# Editing a minibinder against an ArsR family regulator

The target was an ArsR family transcriptional regulator from Nitrososphaerota, possibly a single domain of the protein.

Target sequence: MDQQGPRCPIRVTPAMVSGLVEVLELLNGRADVATLVSEAGMESGVVLEILEACESLGLVKVDEGDAILTELGRSFSRRRHSGKIRMLRELAKNAEPFKSIIRYMVQKKDAISVEQICRDLNLCDDSPESITMAKSFLLDWLVTTGYLEYNGEEGLFKVRRGVKVS

Starting minibinder, the first incumbent: DLEDEFQEAKRRAREIMKKNPGTSDANTKALNLFVFFWWVFEQQTKLAREKGDEDDDEDDEDDDEDEDEDDEDE

Co-folded model of the target and the binder:
């Protein structure tokens, strides 16, 4: 039984997470979720998904309708970009779906298409739109944080040398 | 420098928040920066990719590891 709490939705990017964390920091670490949803200038479903991603990484906690920046979220906000990327790398290895993807790719050790990854891990349906979104998700998170590399000529992802599974 | 612009935007926003704490205008101001913070992160990631982060996962001689990660195990 997957008892994972929040997971990172595949349309959420590291930049979206960072943007919300920084806004919460400016609001003194706490904001009413309804206010975020109504005033962020974007679709309410998107805001809620960004919050879910932040929670999955431990950067934000949602408690009784408030979004609350955690100590980890405050630490993230203090870092420069390279430090933020390193932090996301550490947090992702313990958050879904990143943990499952990393483990899968390390075990495969081969170059794998996004279609195969999605099928084997049930990340998304096989519609072209979902596959495109999943490809962007892998690029934005796991290539950016240094877990995977992508060969654009072959359309294949592969785990980078030195990546280990605990 | 995008990092400098980012830090300056944060400092200015904090000053405005101190002068107008808890107002609807302060909340709107902070939320107006959401897309900017998002955009800055995207640009910084793009620039880092263009400079060719090495294939290795290991840190280079880093430039900002001074902030303690929460290193809570003793």

All structures and binding effects described here were computed, and none was measured.

## Helix 1 and the edges of the site

The first mutant combined E3Q and T45N, and its predicted binding was far weaker than the incumbent's. Binder E3, on helix 1, had rested against target R80, while T45, on helix 2, had hydrogen-bonded to target H81, including its backbone. The mutant could not be placed reliably on the target, so its contacts were unknown. Losing a negative charge near arginine or replacing the threonine hydroxyl could each have mattered.

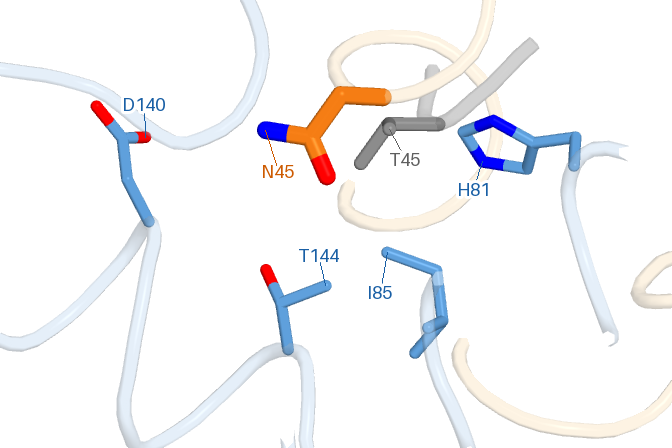
T45N with target H81, I85, D140 and T144, showing the old side chain in gray, the new one in orange and target residues in blue. These views use one predicted model apiece and draw its polar contacts as dashes; the text goes by what most predictions agree on, which may be fewer bonds.

K10H with D64E also scored far below the incumbent. On helix 1, binder K10 had lain against target E22, formed a salt bridge with it and hydrogen-bonded to target S77. Histidine made hydrogen bonds to target E22 and E25 and touched L26, but gave up the salt bridge and S77. Being shorter and mostly neutral, it probably suited this acidic patch less well. Binder position 64, in a loop, had no lasting target contact with either side chain.

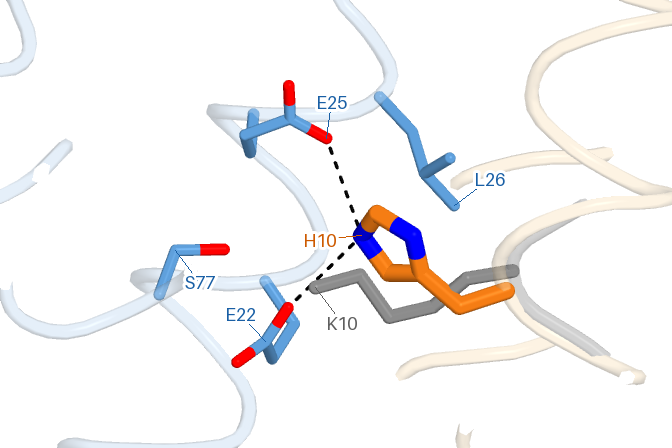
K10H beside target E22, E25, L26 and S77.

Pairing K10P with T28S gave a much poorer predicted binder, with no dependable binding mode. The edits removed the lysine that paired with target E22 and the helix 2 threonine that hydrogen-bonded to target E39. Proline lacks a backbone NH and tends to break helices, which made it the likelier culprit, although the serine was never tested separately.

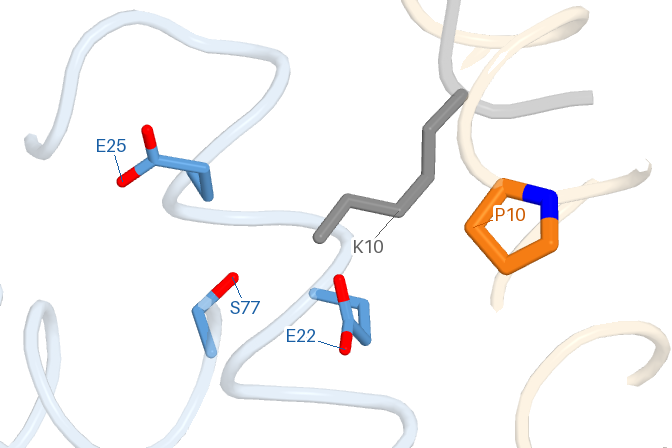
K10P with target E22, E25 and S77.

E67K left predicted binding about the same, and the incumbent was retained. This binder loop position made no persistent contact with the target before or after the edit, which probably explained why even a charge reversal went unnoticed.

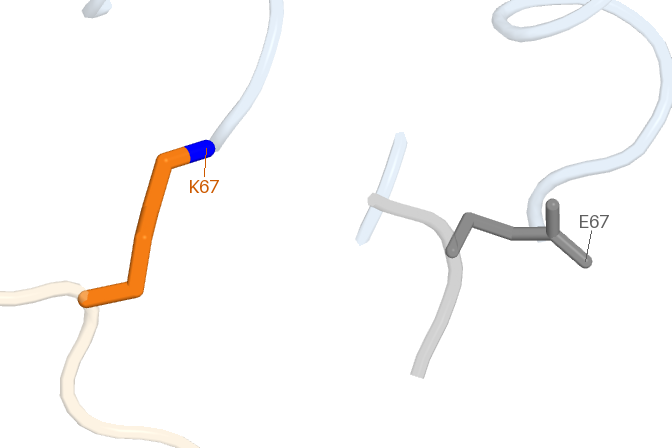
E67K, with the old binder overlaid on the new pose and no target residue near enough to draw.

F6Y was predicted to destabilize the complex. Binder F6, on helix 1, had leaned on target E22, and tyrosine kept that contact while adding a hydrogen bond to the same residue. The binder moved, however: its D60 gained a salt bridge with target R80, but its K10 came close to target K84. Repulsion between those lysines may have outweighed the new polar bonds.

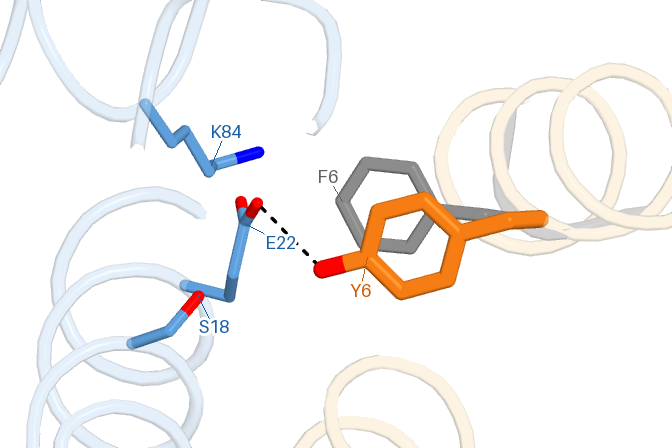
F6Y near target S18, E22 and K84.

## The middle of helix 2 and its flanks

The mutant carrying F41H and D64E was predicted to bind far more weakly. Binder F41, on helix 2, had nestled among target P14, A15, S18, H81, K84 and I85. Histidine no longer reached K84 or I85, and position 64 again stayed clear of the target. As the pose changed, the binder also lost the hydrogen bonds from K10 to target S77 and from T45 to the target H81 backbone, along with the contact between A30 and target L26. A smaller, more polar ring seemed a poor filler for this site, though the edit was not isolated.

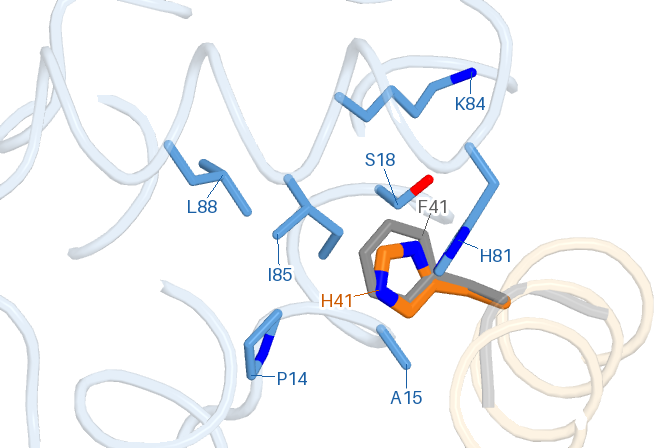
F41H among target P14, A15, S18, H81, K84, I85 and L88.

With F34I alone, predicted binding was much weaker. The binder's phenylalanine, on helix 2, had covered a nonpolar patch of target G19, L20, V23, A40 and M42. Isoleucine kept G19, V23 and M42 but fell short of L20 and A40. Nearby, binder A30 lost target L26 and binder L31 lost target V23. Hydrophobicity alone was apparently insufficient here without the reach and flat face of the ring.

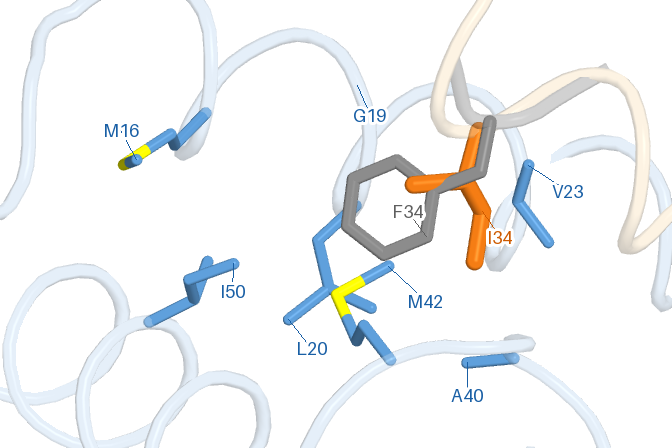
F34I against target M16, G19, L20, V23, A40, M42 and I50.

D57E together with D59Q scored about level with the incumbent and was not carried forward. Both positions lay far along binder helix 2, and neither engaged the target consistently in either design. Polar replacements there seemed to have little to gain or lose.

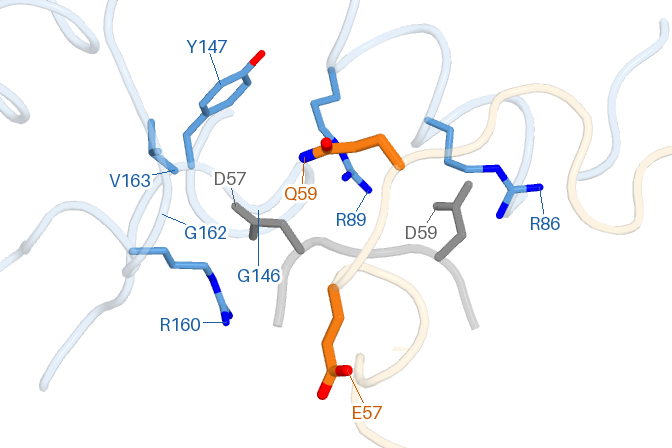
D57E and D59Q, with target residues including R86, R89, Y147 and R160.

K10H, this time by itself, was predicted to destabilize the complex strongly. Histidine again hydrogen-bonded to target E22 and E25 and touched L26, replacing the lysine's salt bridge to E22 and its bonds to S77. The binder shifted, and its A30 came away from target L26. The histidine was therefore enough to cause a large drop without D64E, supporting the idea that this position needed a long, positively charged side chain.

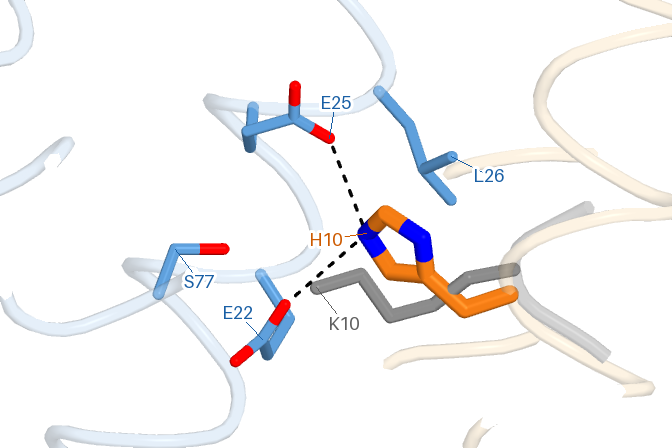
The single edit K10H with target E22, E25, L26 and S77.

L31I produced a better predicted binder, which became the incumbent. On binder helix 2, leucine had contacted target V23, E39 and A40. Isoleucine kept these and also met target L27, T35 and L36. In the adjusted pose, binder M17 reached target L27 and binder F34 reached target I50. Because the two side chains are the same size, the gain probably came from shape: branching closer to the backbone seemed to seat the helix more snugly in this largely nonpolar pocket.

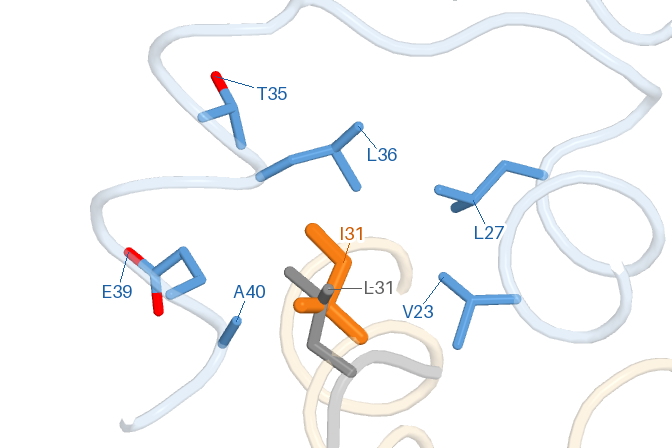
L31I surrounded by target V23, L27, T35, L36, E39 and A40.

## Helix 2 beside target H81

Q44R, made on the incumbent that now carried I31, scored far lower. Glutamine on binder helix 2 had lain against target H81, and arginine did likewise, so the contacts did not explain the drop. One possibility was that extra positive charge was unwelcome in a region that included target R80 and K84.

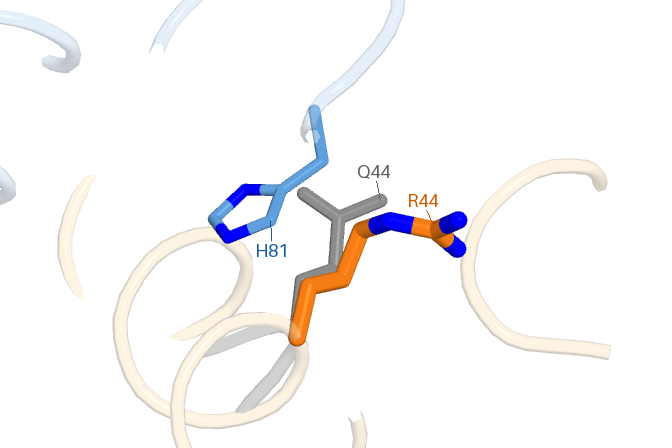
Q44R next to target H81.

Predicted binding was stronger for the mutant with T45D and D59S, and both edits were carried into the new incumbent. Binder D45 kept a hydrogen bond to target H81 but lacked threonine's bond to its backbone. Binder D59 had formed a salt bridge with target R86 in the I31 design, whereas serine made no stable contact.

The pose also moved. Binder E3 settled against target R80, F34 gained target M16, and F41 gained target G19 while leaving P14, H81 and I85. Aspartate may have suited the basic surroundings of H81, or releasing R86 may have let the helix settle differently. Neither edit could be credited alone.

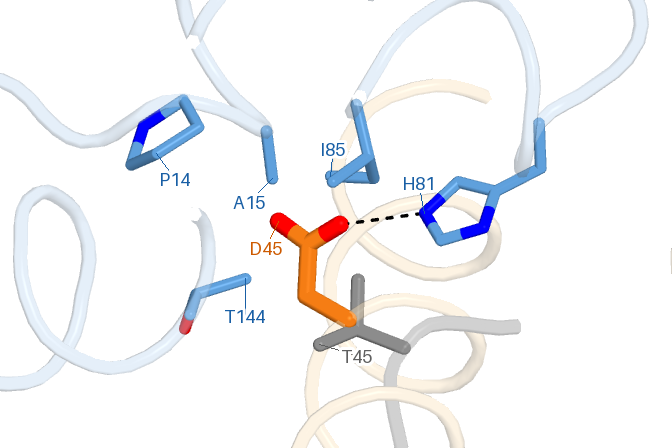
T45D with target P14, A15, H81, I85 and T144.

## The aromatic stretch of helix 2

I31F combined with F34I was a far poorer predicted binder than the incumbent. Binder I31 had filled the pocket around target V23, L27 and L36, and F34 had spanned target M16, G19, L20, V23, M42 and I50. No trustworthy pose emerged for the mutant. Exchanging the residues preserved the binder's composition but probably mismatched both sites, although the earlier F34I result suggested that this edit might account for the loss by itself.

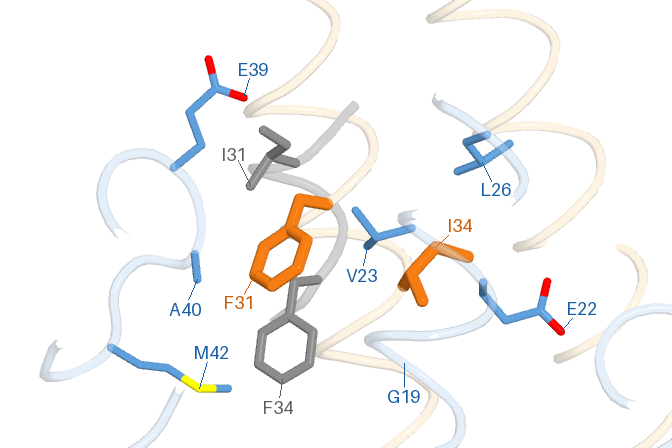
I31F and F34I with target G19, E22, V23, L26, E39, A40 and M42.

F34I alone, on the same incumbent, again scored far below it. Isoleucine only grazed target E22, V23 and L26, abandoning most of the patch the ring had covered. In the displaced pose, binder N27 traded target L27 for contact and a hydrogen bond with target E39, and binder W38 picked up target G19, but binder A30 lost target L26 and L27. Large losses on two backgrounds suggested that F34 anchored the helix.

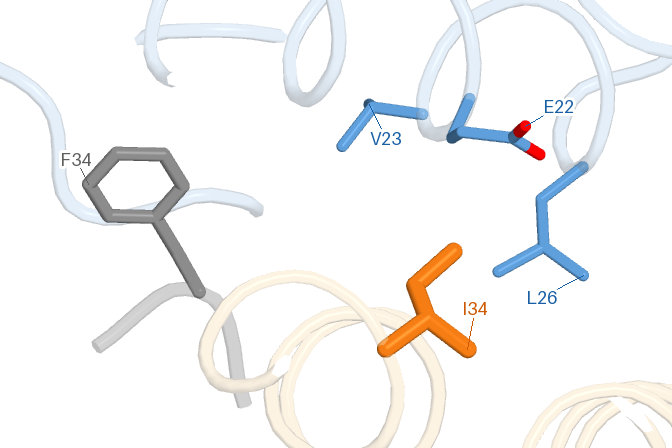
F34I with target E22, V23 and L26, the old binder overlaid on the new pose.

F37Y was predicted to bind much more weakly. The binder's phenylalanine had sat against target E22, V23 and L26, and the mutant's position on the target was too uncertain to assign contacts. Tyrosine adds only a hydroxyl, so a plausible reading was that this mostly nonpolar site had no room or partner for one.

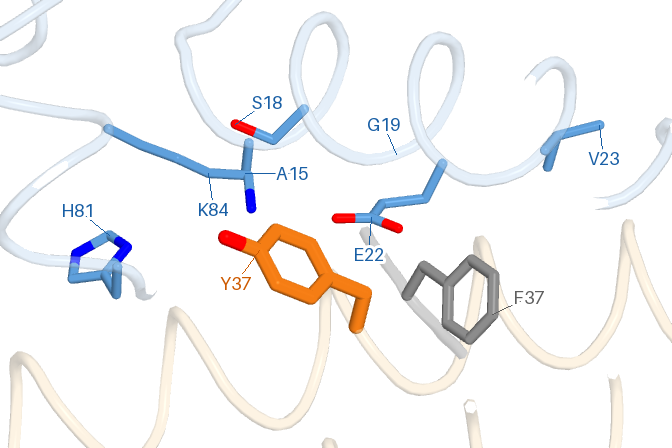
F37Y with nearby target residues including G19, E22, V23 and K84.

For F41D, predicted binding was far weaker. In the incumbent, binder F41 had contacted target A15, S18, G19, E22 and K84. Aspartate, in a shifted pose, kept only the contact with A15 and a hydrogen bond to S18. It removed a broad nonpolar surface and brought negative charge to a position that had bordered target E22. As with histidine, a smaller polar side chain seemed unable to replace the ring.

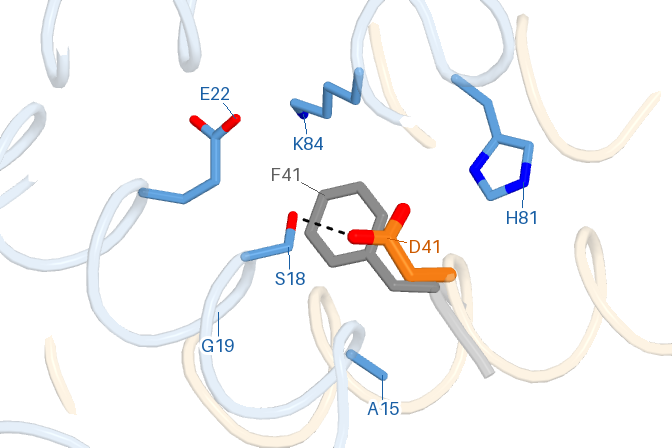
F41D among target A15, S18, G19, E22, H81 and K84.

F36I was predicted to destabilize the complex greatly. Neither side chain at this binder position had any sustained contact with the target, yet the pose changed. Binder I31 lost target V23, and F41 lost target G19 and E22. Binder D4 gained a salt bridge with target R80, while K10 pressed against target E22 but also approached the like-charged K84. The effect seemed indirect, perhaps because F36 supported the binder's own fold.

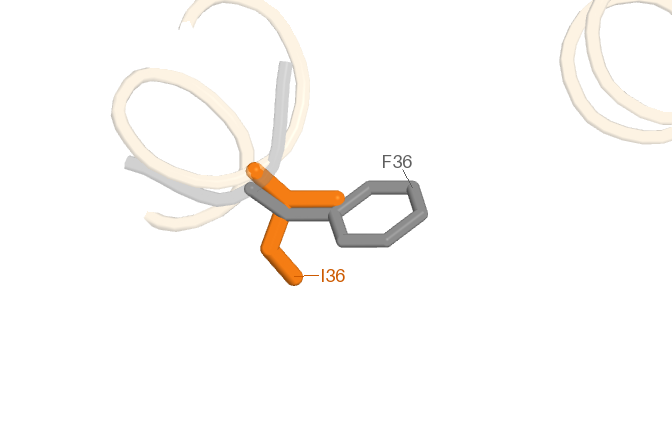
F36I, with no target residue close enough to be shown.

## The complete interface

The best design carried L31I, T45D and D59S. It was a far better predicted binder than the starting design, and its interface was modelled with confidence.

Its sequence: DLEDEFQEAKRRAREIMKKNPGTSDANTKAINLFVFFWWVFEQQDKLAREKGDEDDDESDEDDDEDEDEDDEDE

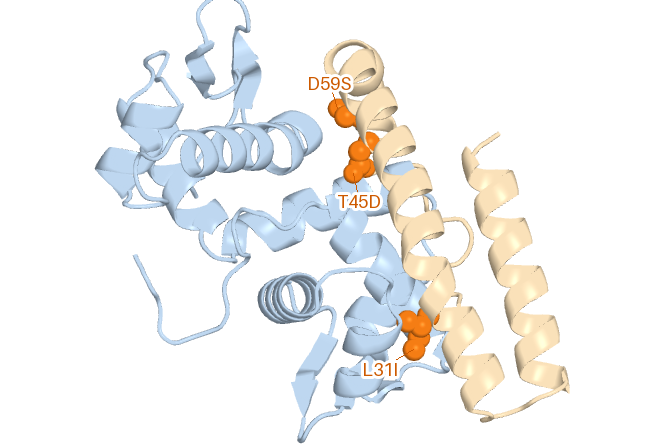
The whole complex, with the target in pale blue, the binder in pale orange and side chains that differ from the start as orange spheres.

For this target, the predictions favored a closely fitted hydrophobic face on binder helix 2. That meant isoleucine at 31 for the pocket around target V23, L27 and L36, and phenylalanine at 34, 37 and 41 along the target surface from A15 to L26. Binder W38 covered target A15, M16 and M42, and A30 met target L26 and L27, though neither was edited.

Around that core, the favored design had lysine at 10 for target E22, phenylalanine at 6, and glutamine at 44 beside target H81. Aspartate at 45 also met H81, but was favored only in combination with serine at 59. Binder R14, R49 and D53 formed untested salt bridges with target E25, D140 and R160, respectively.

The predictions argued against smaller or more polar replacements for the core phenylalanines, added hydroxyls at 6 or 37, loss of the lysine at 10, and arginine at 44. They also favored keeping F36 despite its lack of direct contact, while the edits tried at 57 and 67 offered no advantage.